Interviewer: What kind of surface does the binder cover?

Designer: A largely hydrophobic face of beta strands, edged by loops, on an outer membrane protein beta-barrel domain-containing protein from Altererythrobacter. All structures and outcomes here come from comparing computer predictions, and none is measured.

Interviewer: The target sequence is MKNIAMVAATAVAFIAVPAKADETRLEARGGVVWFDGGEEAVAGVAAGHDFHLDESFFIGIEGSADKVLADGADVLFGATARAGFIVAEDLKLFVAAGYSFNNSDAVHAGGGLQYNVSDQVYLKTEYRIYFDGFANINSAVAGVGFRF

The starting design, a 93-residue minibinder with three helices, is SPDAPFEAMLELHLAAFRQFPAERQEEVVAYMERLFDAVVELLREFAERMTGNPERQARMLADIDQMEELFGRVLERFEEAIEEKKAEEAAAQ

Folding the sequences together gives this model.
């Protein structure tokens, strides 16, 4: 119980830090997932929020729904934290970690980049590993999104 | 190979990371490590509450360990870049 309160307080402290250009985003994405012996297409949507802690660093959260485009595949929901840095006025690089769920639970981790085409539109690429015991699943997606 | 996209993404991050002064590099890595540790703690607390499904619980805890190992390897690469930057900055003085 005390550990949960301490972790929650740490997360609140990160979120409560004044942000210099917070960003809400809505994203659509697609790409490929692969594993030993196969690959499949994937498509998904996401919504998230970045808290810019200073001119160089940000943290963020994301909720997502991704579907492998194969018969019988369920939608995979995700909750993801990301952290990264701003390398140019319009370019963010990030790492991510989180949890995916709905019938096939998985811890996941990854990294990517976000290129802000304009004040309203961005492009993203992301590589992600879903840890599934000994049979990890990899993904590579490209996305387009709106930023507010 | 299956690891090629991971290595390509990591090298892209490192190339960009090397543009920062060493002092900034240390700050960024410290924030990333603190956030990652918080995420891991939350995931462990969630996994430990899966007492009704011990097999799923054990699998999730093992997967968290695997994720920590991966992050450790990524941190090593970032820390090597910091030491290289420090040496460059010292030589330029």
């Amino acid at each position: 119980m005390k550990n949960i309160a301490m972790v929650a307080a740490t997360a609140v402290a990160f979120i409560a830090v004044p942000a210099k250009a917070d960003e809400t985003r809505l994203e659509a994405r697609g790409g490929v997932v692969w594993f030993d012996g196969g690959e499949e297409a994937v498509a998904g949507v996401a919504a998230g929020h970045d808290f810019h802690l200073d001119e160089s660093f940000f943290i963020g959260i994301e909720g997502s729904a991704d579907k492998v485009l194969a018969d019988g595949a369920d939608v995979l929901f995700g909750a993801t934290a990301r952290a990264g840095f701003i390398v140019a006025e319009d370019l963010k690089l990030f790492v991510a970690a989180g949890y995916s769920f709905n019938n096939s639970d998985a811890v996941h981790a990854g990294g990517g980049l976000q290129y802000n085409v304009s004040d309203q539109v961005y492009l993203k690429t992301e590589y992600r590993i879903y840890f599934d015991g000994f049979a990890n699943i990899n993904s590579a997606v490209a996305g387009v999104g709106f930023r507010f | 190979s299956p690891d090629a996209p991971f290595e390509a993404m990591l090298e892209l991050h490192l190339a960009a990371f090397r543009q920062f002064p060493a002092e900034r590099q240390e700050e960024v890595v410290a924030y990333m490590e603190r956030l990652f540790d918080a995420v891991v703690e939350l995931l462990r607390e969630f996994a430990e509450r899966m007492t009704g499904n011990p097999e799923r619980q054990a699998r999730m805890l093992a997967d968290i360990d695997q994720m920590e190992e991966l992050f450790g390897r990524v941190l090593e690469r970032f820390e090597e870049a910091i030491e290289e930057k420090k040496a460059e900055e010292a030589a330029a003085q």

What does M67F do to that design?

Designer: The binder's M67, in helix 3, rests against the target's V107, A109 and F131. The edit is expected to reduce affinity sharply. The model cannot place this candidate reliably, so its contacts are unknown. Perhaps a rigid ring fits poorly where methionine can bend.

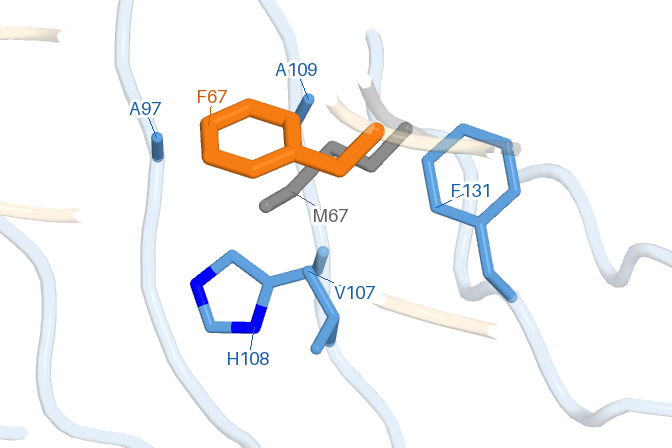
M67F near target V107, A109 and F131, with the old side chain gray, the new one orange and target residues blue. In every panel, a dashed line is a polar contact in that particular model; some don't hold up in repeat predictions, and the text doesn't count them.

Interviewer: What about A16L+F17Y, in helix 1?

Designer: A16 touches target V87 and L93, and F17 touches target F85. The pair is predicted to be very harmful, and the binding pose is again uncertain. Added bulk or a buried hydroxyl could be responsible, but the edits cannot be separated.

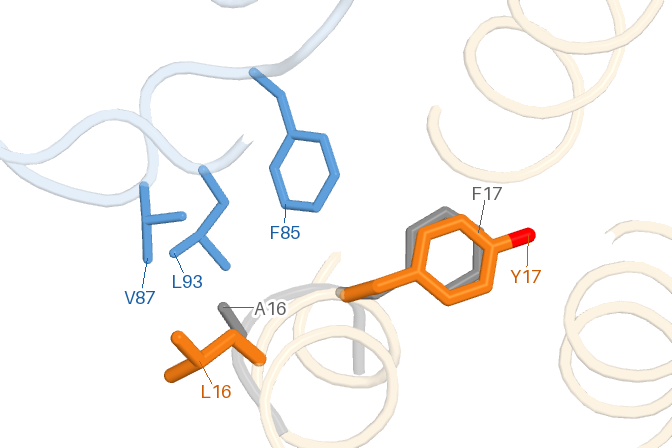
A16L+F17Y beside target F85, V87 and L93.

Interviewer: And L70F, in helix 3?

Designer: L70 only grazes target I129 and F131. This edit is computed to be favorable, and the candidate becomes the current lead. F70 settles against both residues and target A109, while the binder's F71 also reaches A109. The ring probably fills hydrophobic space that leucine leaves open.

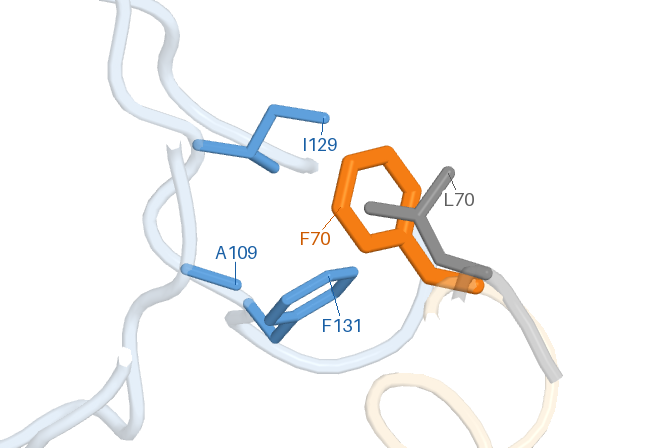
L70F with target A109, I129 and F131.

Interviewer: How does Y31I+M67F compare with the current lead?

Designer: Y31, in helix 2, lies on target L53 and F57, and M67 on target V107, A109 and F131. The predicted effect is strongly negative, with no dependable pose. M67F is already damaging alone, so this says little about Y31I.

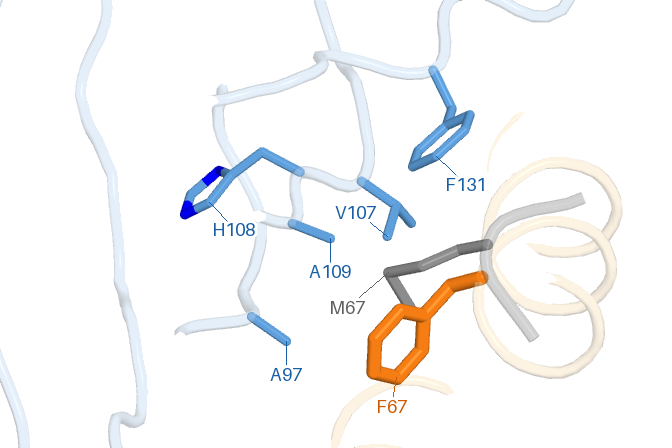
M67F, one edit of the pair, near target V107, A109 and F131.

Interviewer: What happens with F6A+V28F?

Designer: F6, in helix 1, contacts target Y127, and V28, in helix 2, contacts target F57 and F85. Together the edits are expected to enhance affinity greatly, and both enter the current lead. A6 still touches Y127, while F28 keeps valine's partners and adds target A83 and G84. A ring can lie close over such small residues, which may explain the gain, though neither edit is tested alone.

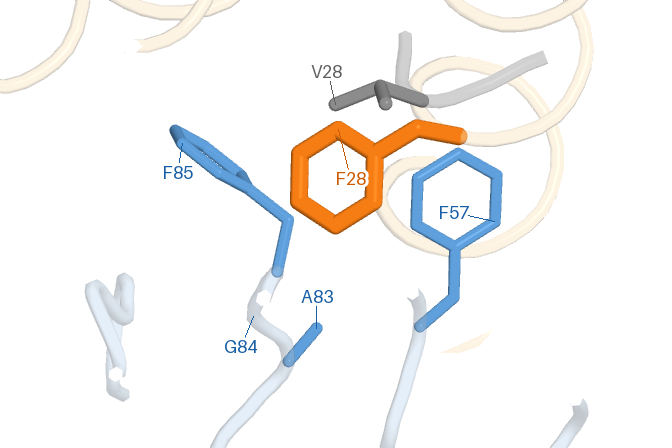
V28F with target F57, A83, G84 and F85.

Interviewer: What of H13L+M67F?

Designer: H13, in helix 1, sits against target L93 and G112 and hydrogen-bonds to the backbone of F94 and G112. M67 lies on target V107, A109 and F131. This candidate is computed to be highly unfavorable. L13 touches L93 and F94, but its side chain cannot make those bonds. F67 keeps methionine's partners and adds target A97, so lost contacts do not explain a penalty there. Either edit may contribute.

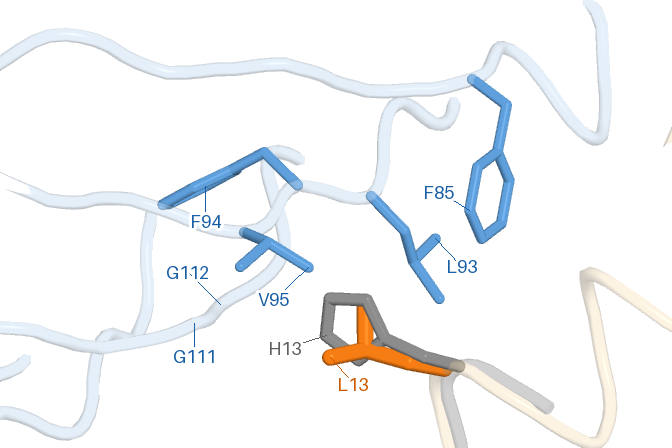
H13L among target L93, F94 and G112.

Interviewer: And Y31I+D63A?

Designer: Y31 covers target L53 and F57. D63, in helix 3, touches target F131 and D132 and hydrogen-bonds to the backbone of G133, with its negative charge close to that of D132. The combination is predicted to be helpful and joins the current lead. I31 keeps tyrosine's partners, and A63 stays against F131 and D132 without the hydrogen bond. Relief of charge repulsion is a plausible reason, although Y31I may share the credit.

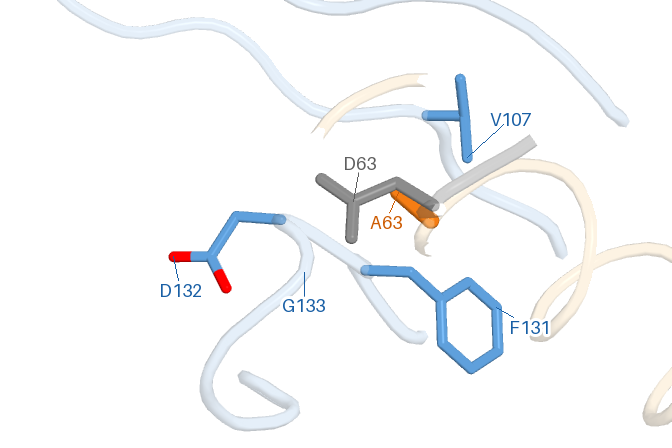
D63A beside target F131, D132 and G133.

Interviewer: How does P5E+L43N fare?

Designer: P5, in helix 1, meets target W34, and L43, in helix 2, meets target Y99 and V107. The pair is expected to reduce affinity. E5 touches W34 and target Y127, while N43 keeps V107 but trades Y99 for the target's M6. Both edits put polar groups against hydrophobic surface, which is probably costly.

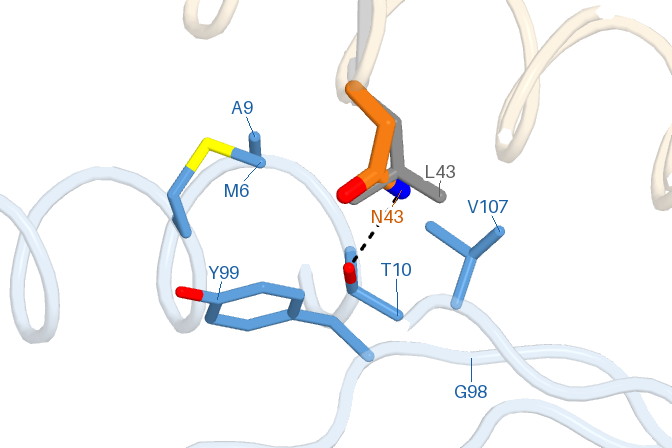
L43N with target M6, Y99 and V107.

Interviewer: What does P5V+H13W do?

Designer: P5 leans on target W34, and H13 on target L93 and G112, with hydrogen bonds to the F94 and G112 backbone. Here the predicted effect is strongly negative. V5 leaves W34 and only brushes target A140. W13 keeps histidine's bonds and adds target L113, but the binder's M9 loses target G111 and G112. The bulky ring, the loss of proline, or both may shift helix 1.

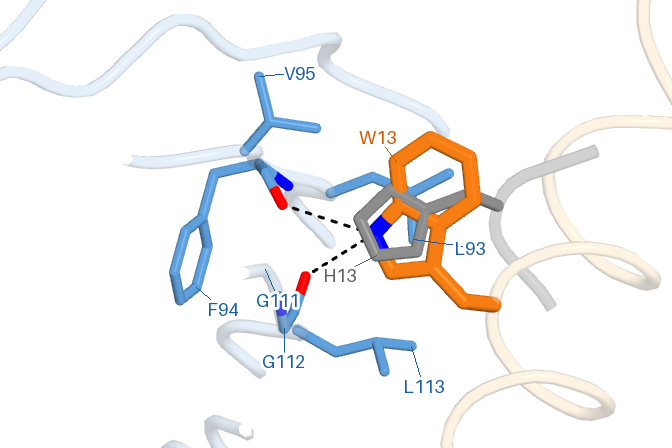
H13W among target L93, F94, G112 and L113.

Interviewer: And L35M, in helix 2?

Designer: L35 lies across target A81, R82 and A83. The edit is predicted to be harmless but brings no clear gain, so the current lead stays. M35 holds those contacts and adds target V95. Either hydrophobic side chain seems to suit this spot.

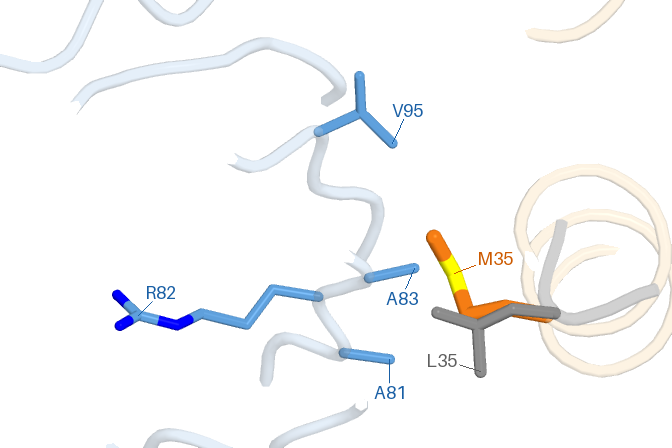
L35M with target A81, R82, A83 and V95.

Interviewer: What about M9G+R24Q?

Designer: M9, in helix 1, spans target G111, G112, L113 and T125. R24, in helix 2, forms a salt bridge with target D54 and rests on F57. These edits are computed to be very unfavorable. G9 has no lasting contact, and Q24 merely skims target S56 and F57. Lost packing, the missing salt bridge and glycine's tendency to loosen helices could all contribute.

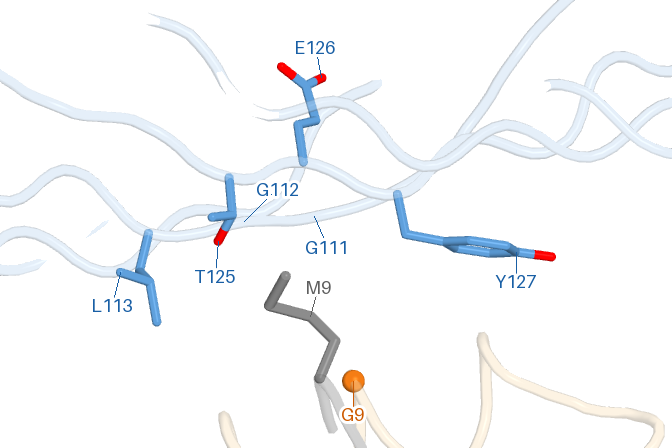
M9G near target G111, G112, L113 and T125.

Interviewer: How about F17M+E45Q?

Designer: F17 touches target F85, while E45, in helix 2, has no consistent partner in the current lead. The predicted effect is neutral, and neither edit is kept. M17 still meets F85, and Q45 remains unengaged. Position 17 apparently can do without an aromatic ring.

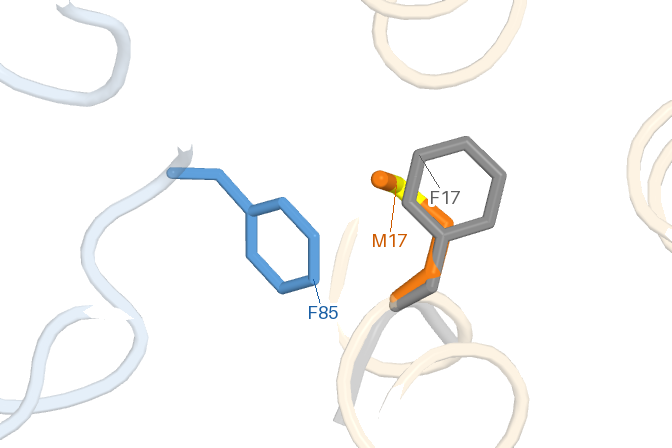
F17M beside target F85.

Interviewer: And E27Q+Q66M?

Designer: E27, in helix 2, hardly reaches target F57, and Q66, in helix 3, contacts target F131. Affinity is expected to stay about the same, leaving the current lead in place. Q27 and M66 reproduce the old contacts, suggesting that neither position depends much on its original charge or polarity.

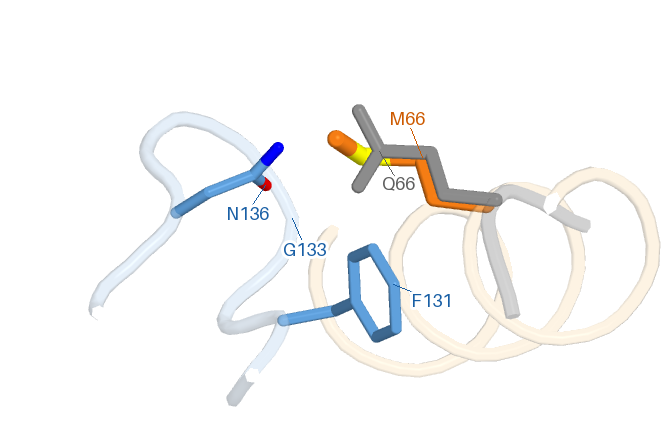
Q66M near target F131, G133 and N136.

Interviewer: What happens with A16I+Q19R, in helix 1?

Designer: A16 nestles among target F85, V87 and L93, and Q19 lightly touches V87. This candidate is predicted to be harmful. I16 keeps alanine's partners, but R19 finds no stable contact, and the binder's F20 loses target S56, F57 and V87. Extra bulk at 16 may dislodge F20. That would fit the A16L result, though both cases include a second edit.

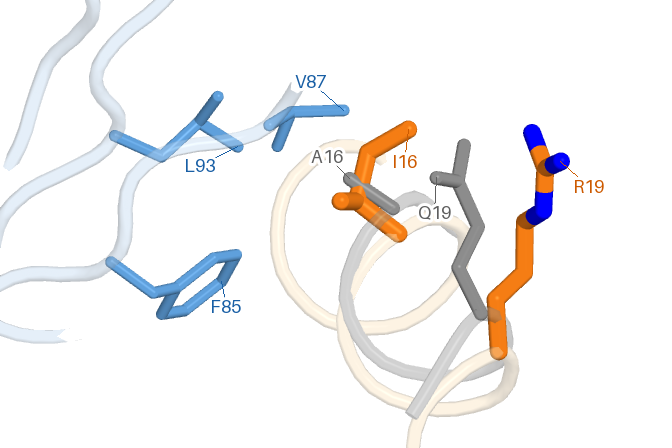
A16I+Q19R with target F85, V87 and L93.

Interviewer: What of L42K, in helix 2?

Designer: L42 has no persistent target contact in the current lead. The edit is computed to be neutral and is not carried forward. K42 makes none either, which probably explains why the charge is tolerated.

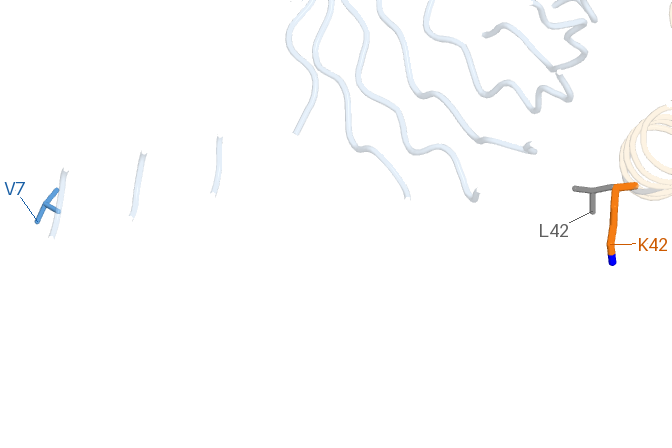
L42K near target V7.

Interviewer: And R24L+F46Y, in helix 2?

Designer: R24 pairs with target D54 and touches F57, while F46 lies against target Y99. The edits are expected to reduce affinity substantially. L24 keeps F57 but loses the salt bridge, and the binder's F20 slips off target S56 and F57. Y46 gains hydrogen bonds to target N3 and Y99. Both candidates that replace R24 fare badly, which points to the salt bridge, although neither isolates it.

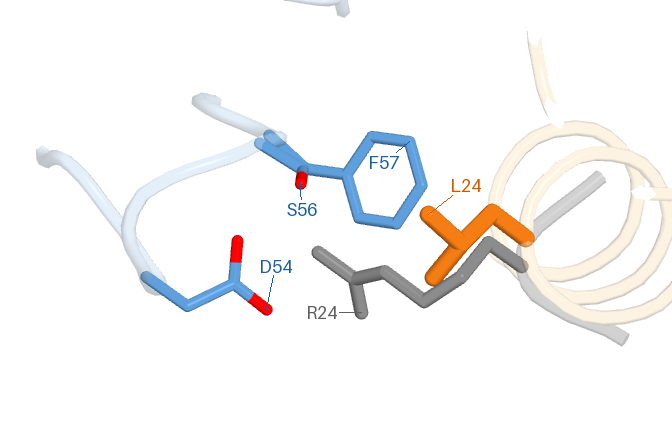
R24L beside target D54, S56 and F57.

Interviewer: Which design comes out best overall?

Designer: The one carrying F6A+V28F+Y31I+D63A+L70F. It has a confidently modelled interface and is predicted to bind far better than the starting design.

Its sequence is SPDAPAEAMLELHLAAFRQFPAERQEEFVAIMERLFDAVVELLREFAERMTGNPERQARMLAAIDQMEEFFGRVLERFEEAIEEKKAEEAAAQ

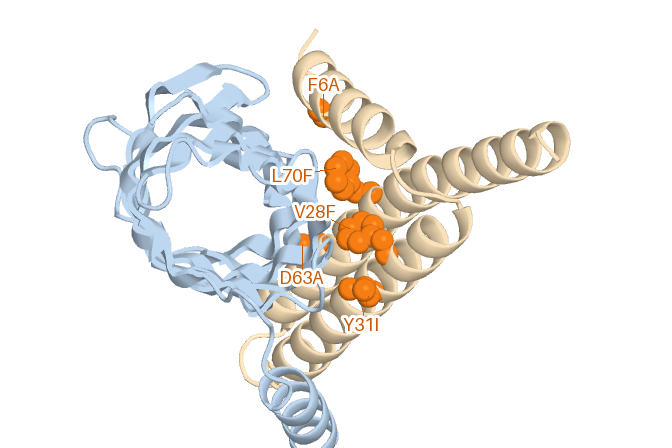
The final complex, with the target pale blue, the binder pale orange and side chains that differ from the start as orange spheres.

Interviewer: So what does this target want from a binder?

Designer: The predictions favor broad hydrophobic coverage, with side chains sized to each spot. That means phenylalanine at binder position 70 over target A109, I129 and F131, and probably at 28 over target F57 and A83 through F85, with F20 nearby. Methionine suits 9 and 67, leucine suits 43, and either serves at 35. Alanine appears to fit at 16, and at 63, where it avoids a negative charge beside target D132. The polar anchors that seem worth keeping are H13, bonded to the target backbone, and R24, paired with target D54.

They argue most directly against phenylalanine at 67. Paired edits also suggest avoiding bulk at 13 or 16, glycine at 9, a polar side chain at 43, and the loss of P5 or R24. Positions 17, 27, 42, 45 and 66 look more forgiving.